This document concerns a nanobody against Immunity protein 40 from Atopobium.

Target sequence: MENLKQETLEIMSKYGKGIDDIAFVCGDDYIIPTELFWKRADTEYEPSFGIVDVATDLKVVFCDGSWLERHNYDCSEWWEYKKTPSENDMVLERDVPSLFGWDDTLNEIRQGL

Starting nanobody, numbered sequentially along the chain: QVQLQESGGGLVQAGGSLRLSCAASGNRLVILINGWYRQAPGKEREFVASIYINGRINYADSVKGRFTISRDNAKNTVYLQMNSLKPEDTAVYYCAVLAVRLGPPLELYEYWGQGTQVTVSS

Predicted starting complex, target first:
Amino acid sequence: MENLKQETLEIMSKYGKGIDDIAFVCGDDYIIPTELFWKRADTEYEPSFGIVDVATDLKVVFCDGSWLERHNYDCSEWWEYKKTPSENDMVLERDVPSLFGWDDTLNEIRQGL
Amino acid sequence: QVQLQESGGGLVQAGGSLRLSCAASGNRLVILINGWYRQAPGKEREFVASIYINGRINYADSVKGRFTISRDNAKNTVYLQMNSLKPEDTAVYYCAVLAVRLGPPLELYEYWGQGTQVTVSS
């Protein structure tokens, strides 16, 4: 069991996003009020072993043009962070000890998490 | 299609003011960021000001306190009020937007206006 609000805050923190960084929350066809999203997301749900529960088109869009979207596979669902590469972020060049980290991002691998 | 319509440029005396406008039109697009950039002859294009959909505003240090960006959401128009103009502000001013098209997939678009000349005489 997971709380969607807590899950959202956790992935936001992982990618350095605060509440002030949210531009809007939306589906494929319309925007929903961000306050409504936070109220509705404060709910327990089962992300594993079942039918996908969270709206499949739900997204949280950030002011820099990155966003969270729902992904699912094999009876599990989760947030994924998406970002169109931009020249501002691409000017930072870093070495990494590996490309492999068992469900880690490059930044988590670099930091040893 | 998104089109940006700039207006308000021209010739002004130093110490004067101008107000630039940039009206955006487009189908199913949500504007995340409206921005103003400028390019003087022989120089690279530089950031001037931006306003985000959530109301966050940024200014280049060279214009803080003199320029004000604002937005009229009903008209899909952004404004740049330029006060206390200096000859160094002479440039072509471009509006730009970062927009998103909702739907599968979510797509980001960057659009630029044609530019409007601002000339500040001493």

Every structure and every outcome below is computed; none of it is an experimental measurement, and whether any of these designs really binds is unknown.

### Round 1: R28G + L32Y

Q: Both mutations sit in the binder's first loop, CDR1. R28 has only slight contact with the target's D28, while L32 rests against target F24 and V61. What happens when the arginine becomes glycine and the leucine becomes tyrosine?

A: Predicted binding is about the same, so neither mutation is carried forward. Y32 now touches target A23, F24, V61 and C63, and its side chain hydrogen-bonds to the backbone of F62, C63 and G65. G28 touches nothing. Elsewhere, binder R56 gains C63, but V30 loses F24 and L108 loses G65. Those losses may offset what the tyrosine gains.

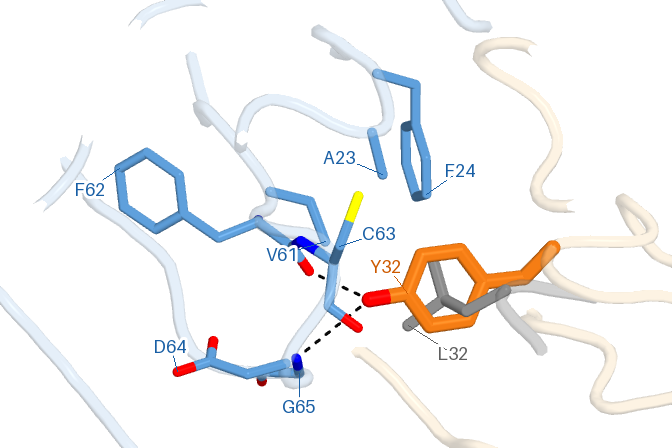
L32Y in the binder, with target residues A23, F24, V61, F62, C63, D64 and G65; the old side chain is gray, the new one orange and the target blue. Each close-up shows one of several predicted models, with close polar atoms joined by dashes; the text goes by what most predictions agree on, which may be fewer bonds.

### Round 2: L32V + L106V

Q: The starting design is still the running best. L32 contacts target F24 and V61; L106, in the third loop (CDR3), lies against target K59 and W67. Can valine replace leucine at both places?

A: The pair is predicted to weaken binding by a large margin, and the running best is unchanged. The model gives no reliable contacts for either valine. Valine is smaller than leucine, so it probably fills less of the space beside these target residues, but the round cannot say which position matters more.

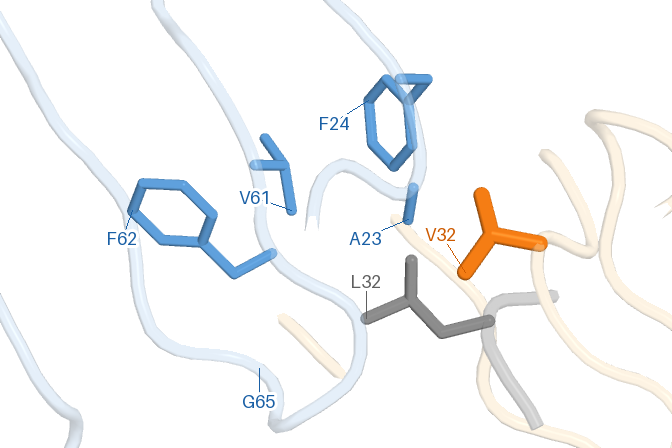
L32V in the binder, with target residues A23, F24, V61, F62 and G65.

### Round 3: R56K + L106Y

Q: R56, in the second loop (CDR2), forms a salt bridge with the target's D21. L106 again starts against target K59 and W67. How does the design fare with lysine at 56 and tyrosine at 106?

A: It comes out behind in the prediction, and both mutations are dropped. The new contacts are too uncertain to describe. Lysine keeps the positive charge, so lost charge is not an obvious explanation; tyrosine is bulkier and more polar than leucine, which may suit the space at 106 poorly.

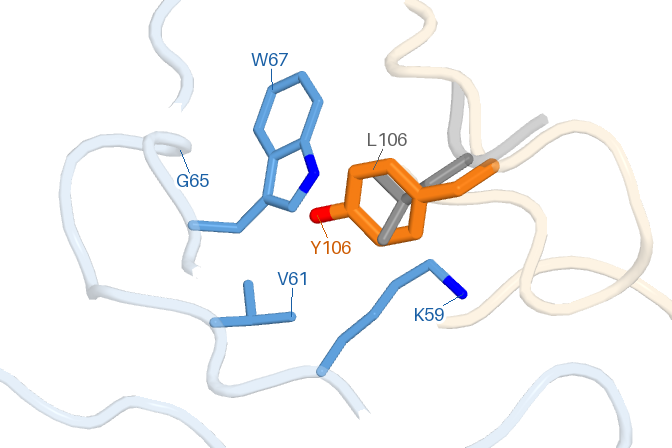
L106Y in the binder, with target residues K59, V61, G65 and W67.

### Round 4: L102R + G103N

Q: These neighbors are in CDR3. L102 sits among target F24, C26 and Y30, and G103 shares a backbone-to-backbone hydrogen bond with the target's D28. What do arginine and asparagine do here?

A: They are predicted to diminish binding greatly, so the running best stays in place. No trustworthy contacts emerge for R102 or N103. A likely factor is that arginine brings a charge to a spot where leucine had been resting on F24, though the asparagine may also contribute.

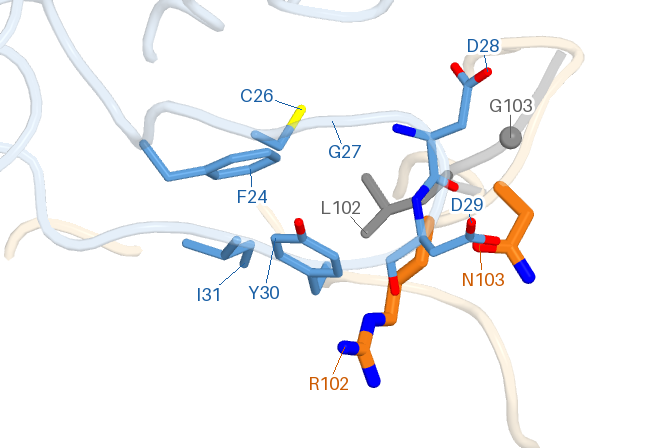
L102R + G103N, laid onto the earlier design's pose, with target residues F24, C26, G27, D28, D29, Y30 and I31.

### Round 5: L32M + R56I + G103K + L108A

Q: Four mutations arrive together. L32 contacts target F24 and V61, R56 pairs with D21, G103 bonds to the backbone of D28, and L108, late in CDR3, touches G65. Does the interface accept methionine, isoleucine, lysine and alanine?

A: The prediction puts this version behind, and nothing is kept. The modelled pose is too unsure to show what the new residues touch. One loss is chemically certain: isoleucine has no charge, so it cannot form a salt bridge with D21. How much each mutation contributes remains open.

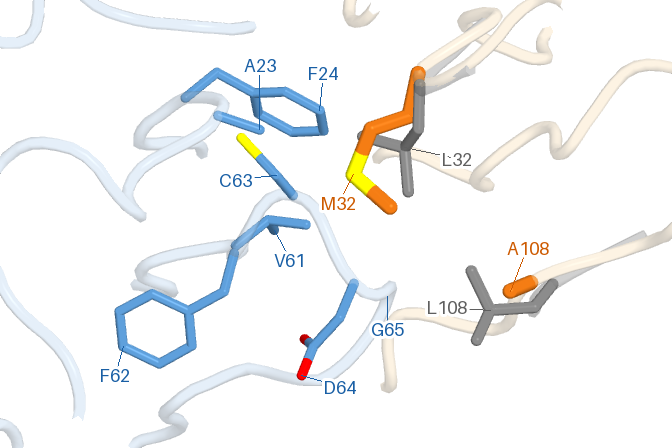
L32M and L108A, laid onto the earlier design's pose, with target residues A23, F24, V61, F62, C63, D64 and G65.

### Round 6: L32N + I53L + N54V + L108W

Q: L32 and L108 keep their starting contacts: F24 and V61 for the first, G65 for the second. In CDR2, I53 lies on target A23 and F24, and the side chain of N54 hydrogen-bonds to the backbone of D20. What follows from asparagine, leucine, valine and tryptophan in their places?

A: This combination is predicted to weaken binding, so the running best carries on. Contacts for the four newcomers cannot be read with confidence. Valine's side chain cannot make the hydrogen bond that N54 made, which may be part of the cost, but four changes at once hide their separate effects.

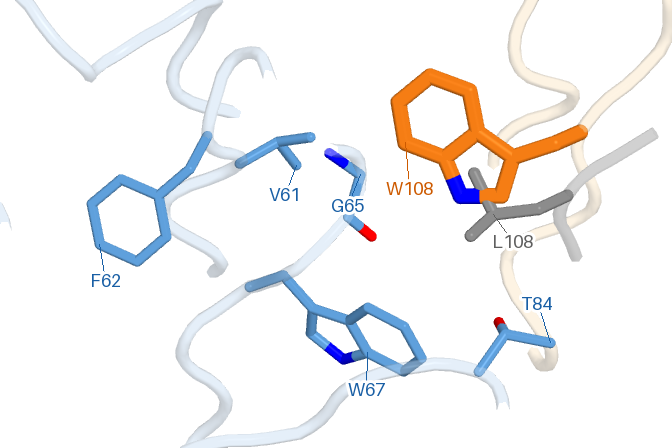
L108W in the binder, with target residues V61, F62, G65, W67 and T84.

### Round 7: L32V + G103Y

Q: Valine is tried again at 32, where leucine contacts target F24 and V61. This time its partner is tyrosine at 103, where glycine meets the target's D28 backbone to backbone. Is that a workable pair?

A: Predicted binding falls sharply, and both mutations are set aside. The model does not settle where the new side chains go. Glycine has no side chain, so tyrosine adds a great deal of bulk at a close backbone contact; that is a plausible cause, not an isolated one.

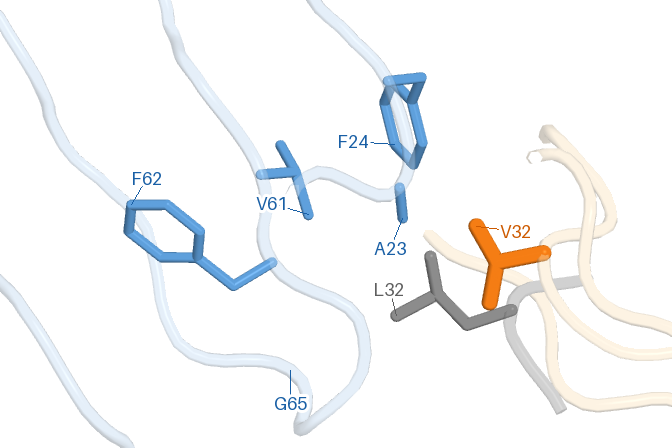
L32V in the binder, with target residues A23, F24, V61, F62 and G65.

### Round 8: L32F + G103E

Q: Now an aromatic ring replaces L32 beside target F24 and V61, while glutamate replaces G103 next to the target's D28. Where does the design land?

A: It lands behind the running best in the prediction, which therefore does not change. Contacts for F32 and E103 are unresolved. Glutamate and D28 are both negatively charged and may repel each other, though lysine at 103 was also part of a losing set, so charge is unlikely to be the whole story.

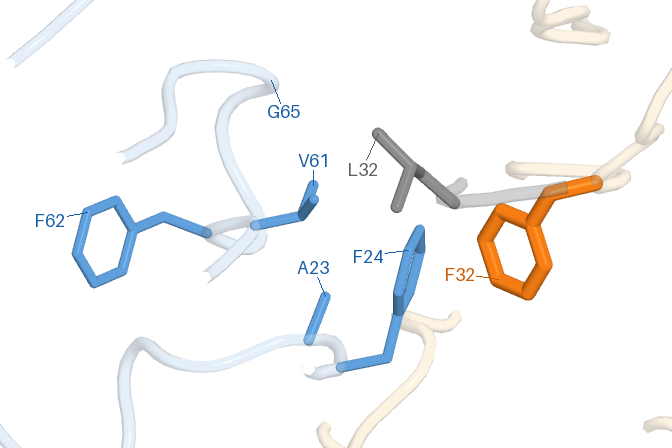
L32F, laid onto the earlier design's pose, with target residues A23, F24, V61, F62 and G65.

### Round 9: R28H + L102K

Q: R28 makes only a slight contact with the target's D28, whereas L102 touches F24, C26 and Y30. What is the effect of histidine at 28 and lysine at 102?

A: The pair is predicted to diminish binding by a wide margin, and it is not carried forward. Neither new residue has a dependable set of contacts. As with arginine in round 4, lysine places a charge where an oily leucine had been, a reasonable suspect given how little R28 touched.

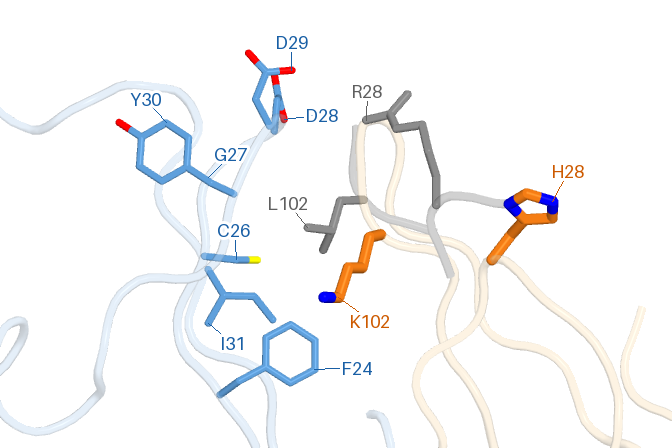
R28H + L102K in the binder, with target residues F24, C26, G27, D28, D29, Y30 and I31.

### Round 10: R28T + N54S

Q: Threonine takes the place of R28 and its slight D28 contact. Serine takes the place of N54, whose side chain hydrogen-bonds to the backbone of target D20. Serine can also hydrogen-bond; is that enough?

A: The change comes out behind in the prediction, and the running best remains. The new contacts are not clear. Serine is shorter than asparagine and may not reach D20 as well, although the threonine's share of the loss is unknown.

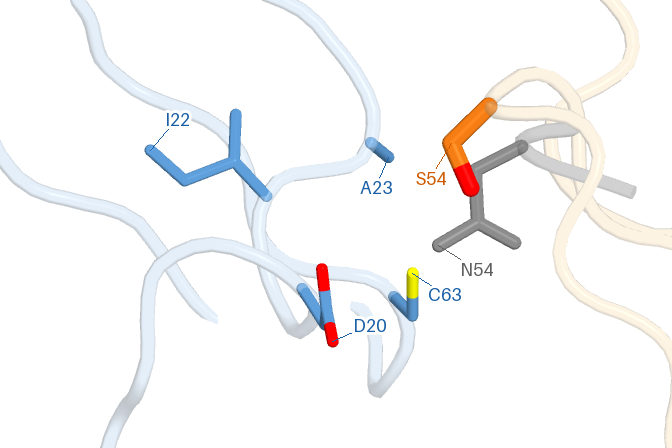
N54S in the binder, with target residues D20, I22, A23 and C63.

### Round 11: N54G + L102Y

Q: At 54, glycine replaces the asparagine that holds the backbone of target D20. At 102, tyrosine replaces the leucine that lies against F24, C26 and Y30. How does this pair do?

A: Badly: it is predicted to weaken binding by a large amount, and neither mutation is kept. The pose offers no firm contacts to compare. Glycine has no side chain with which to bond to D20, so that interaction must go; whether this or the tyrosine costs more cannot be told.

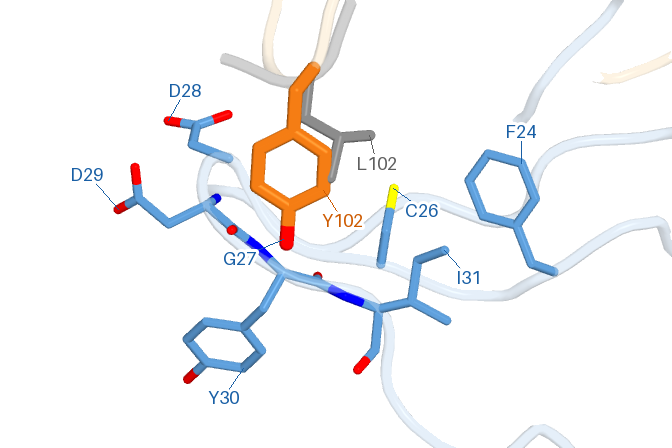
L102Y, laid onto the earlier design's pose, with target residues F24, C26, G27, D28, D29, Y30 and I31.

### Round 12: Y52M + L106D

Q: Y52 in CDR2 touches the target's C63, and L106 contacts K59 and W67. What if they become methionine and aspartate?

A: Predicted binding drops by a large margin, leaving the running best as it was. Contacts for both replacements are uncertain. Aspartate could in principle attract positively charged K59, but its charge is a poor match for the large ring system of W67, which may outweigh any such benefit.

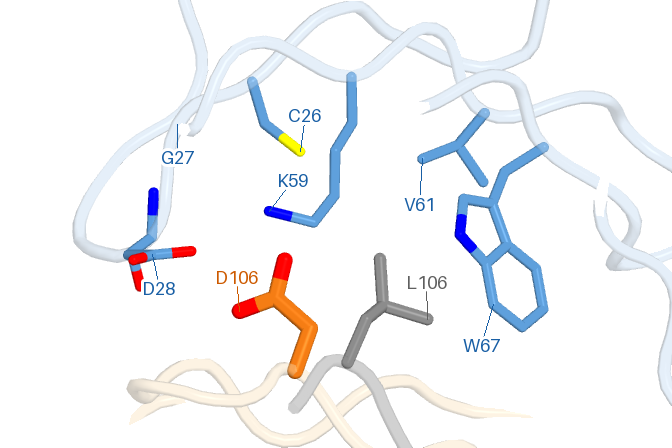
L106D, laid onto the earlier design's pose, with target residues C26, G27, D28, K59, V61 and W67.

### Round 13: Y52F + G103S

Q: Phenylalanine keeps the ring of Y52, which touches target C63, but removes its hydroxyl. Serine adds a small side chain at G103, where the backbone bonds to D28. Are such modest changes accepted?

A: The prediction goes against them, and both are dropped. No new contacts can be stated with confidence, and the earlier ones do not explain the result well. Even serine is larger than glycine, so crowding at 103 is possible.

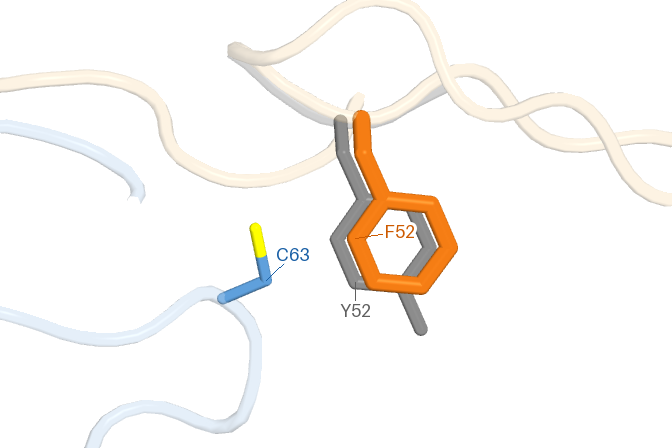
Y52F in the binder, with target residue C63.

### Round 14: I33E + L108F

Q: I33 in CDR1 has only slight contact with target C63, and L108 in CDR3 touches G65. What do glutamate and phenylalanine bring?

A: This pair is predicted to strengthen binding, so both mutations enter the running best. F108 keeps G65 and adds W67, while E33 has no lasting contact with the target. An aromatic ring beside W67 is a likely source of the gain, but glutamate's part cannot be separated out.

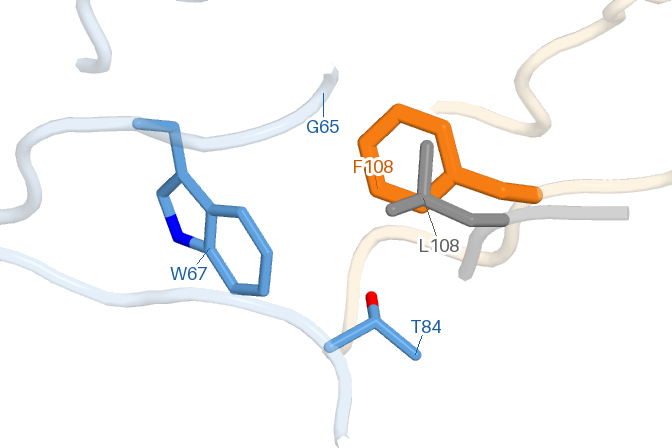
L108F in the binder, with target residues G65, W67 and T84.

### Round 15: L106V + F108L

Q: The running best now has E33 and F108. L106 still contacts target K59 and W67, and F108 contacts G65 and W67. What happens if 106 becomes valine and 108 returns to leucine?

A: The design is predicted to bind far more weakly, and the running best keeps L106 and F108. The contacts of the replacements are not resolved. Both new side chains are smaller than the old ones, so contact with W67 may suffer.

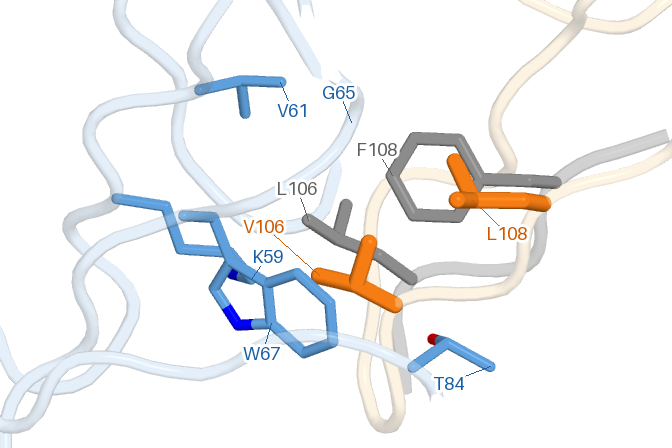
L106V + F108L in the binder, with target residues K59, V61, G65, W67 and T84.

### Round 16: R28G + F108L

Q: The return to leucine at 108 is tried again, this time with glycine at 28. F108 contacts target G65 and W67; R28 no longer has a lasting contact. Does the company it keeps matter?

A: The design comes out ahead in the prediction, and G28 and L108 join E33 in the running best. L108 touches only G65. Binder L102 gains target D28 and D29, while G103 loses its backbone bond to D28. These mixed contacts do not clearly explain the gain. The result does suggest that L106V, not F108L, did more of the harm in round 15.

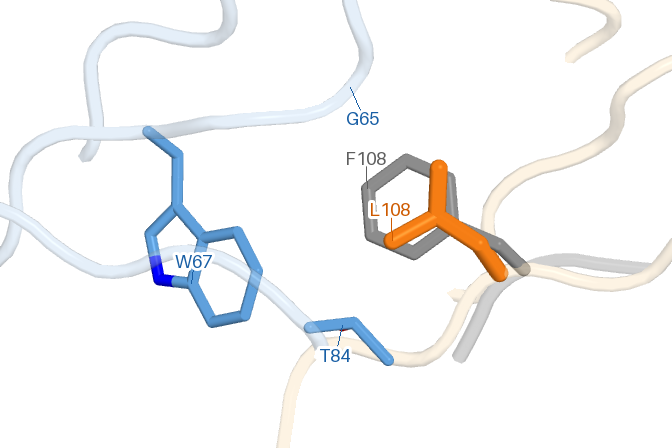
F108L in the binder, with target residues G65, W67 and T84.

### Round 17: L32I + I53T + R56Q + L108H

Q: In the running best, L32 touches target F24, I53 touches A23 and F24, R56 pairs with D21 and also meets C63, and L108 touches G65. What do isoleucine, threonine, glutamine and histidine do instead?

A: Together they are predicted to diminish binding greatly, and none is kept. I32 shifts to C63, and T53 retains only A23. The side chain of Q56 bonds to the backbone of D20, and that of H108 to the backbone of G65, with H108 also touching W67. G103 regains its bond to D28, but N54 loses A23 and L102 loses D28 and D29. Neutral glutamine cannot replace the salt bridge to D21, a probable part of the loss.

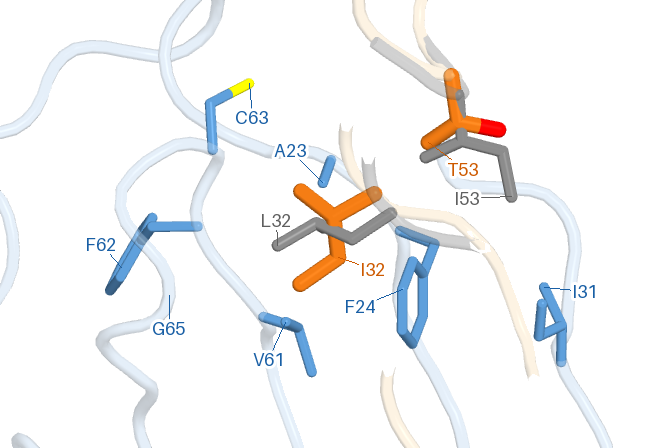
L32I and I53T in the binder, with target residues A23, F24, I31, V61, F62, C63 and G65.

### Round 18: L32I + L102Y

Q: L32 contacts target F24. L102 now touches F24, C26, D28, D29 and Y30, and its backbone hydrogen-bonds to K59. Can isoleucine and tyrosine take over?

A: The prediction is again much weaker, so both leucines stay. The new contacts cannot be described reliably. Tyrosine is larger and more polar than leucine and may fit poorly at 102, but isoleucine at 32 could share the blame.

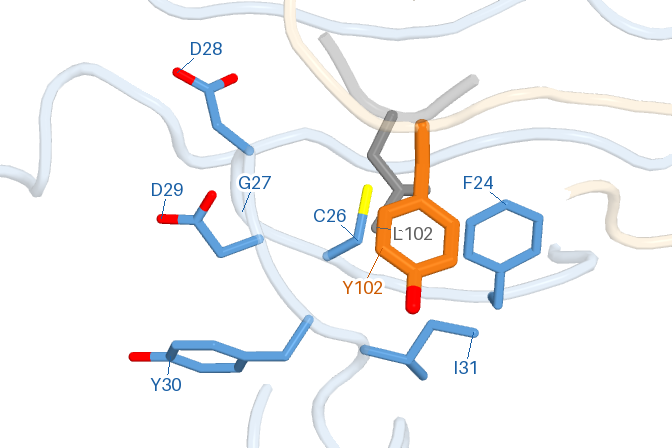
L102Y in the binder, with target residues F24, C26, G27, D28, D29, Y30 and I31.

### Round 19: L32Y + L98R + P105H + L108F

Q: L32 touches target F24 and L108 touches G65, while L98 and P105, both in CDR3, have no lasting contact. What comes of tyrosine, arginine, histidine and phenylalanine in these places?

A: The set is predicted to boost binding, and all four mutations are carried forward. Y32 touches F24 and G65; F108 reaches V61, G65 and W67. G103 regains its backbone bond to D28 and adds one to K59, while L102 gives up D28 and D29. R98 and H105 still touch nothing. The two aromatic rings probably help through their wider contact, though the round does not isolate them.

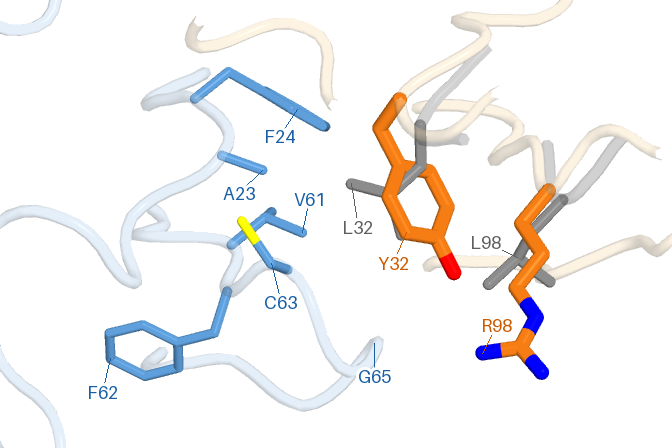
L32Y + L98R in the binder, with target residues A23, F24, V61, F62, C63 and G65.

### What this target wants from a binder

The last running best is the best design overall. It carries R28G + L32Y + I33E + L98R + P105H + L108F and is predicted to bind far better than the start, with moderate confidence in its modelled interface.

Final nanobody: QVQLQESGGGLVQAGGSLRLSCAASGNGLVIYENGWYRQAPGKEREFVASIYINGRINYADSVKGRFTISRDNAKNTVYLQMNSLKPEDTAVYYCAVRAVRLGPHLEFYEYWGQGTQVTVSS

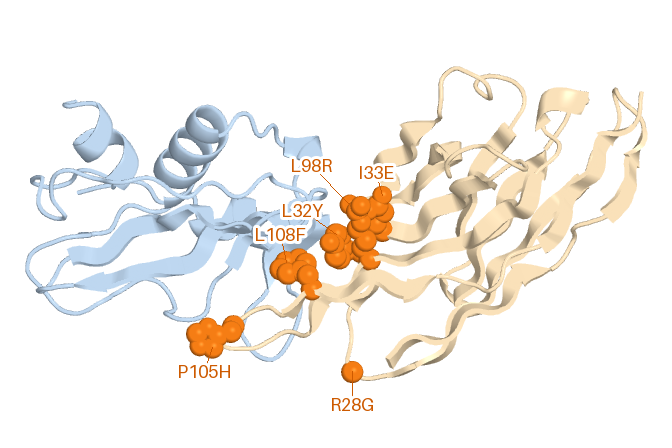
The whole final complex, with the target pale blue, the binder pale orange and the side chains that differ from the start as orange spheres.

The predictions favor an oily center with polar anchors at its edge. At 102, leucine suits target F24, C26 and Y30; arginine, lysine and tyrosine all appear only in heavily losing rounds. At 106, leucine suits K59 and W67; valine, tyrosine and aspartate all fall in losing rounds.

The anchors are R56, which pairs with target D21, and N54, whose side chain holds the backbone of D20 and, in the final model, I22. Every replacement tried at either position belongs to a losing set, including lysine for R56 and serine for N54. Glycine is favored at 103, where the backbone meets D28; none of the five side chains tried there comes out ahead. Y52 and I53 also look worth keeping, on thinner evidence.

Two positions depend on their surroundings. At 32, tyrosine is level in one combination and ahead in another, while valine, isoleucine, methionine, asparagine and phenylalanine appear only in losing ones. At 108, phenylalanine features in two gains, yet a return to leucine features in another; alanine, tryptophan and histidine appear only in losses.

Glycine at 28 is tolerated. The benefits of E33, R98 and H105 remain unproven, since none touches the target in the model and none was tried alone. Above all, the predictions advise against putting charge at 102 or 106, side chains at 103, or anything that gives up the anchors at 54 and 56.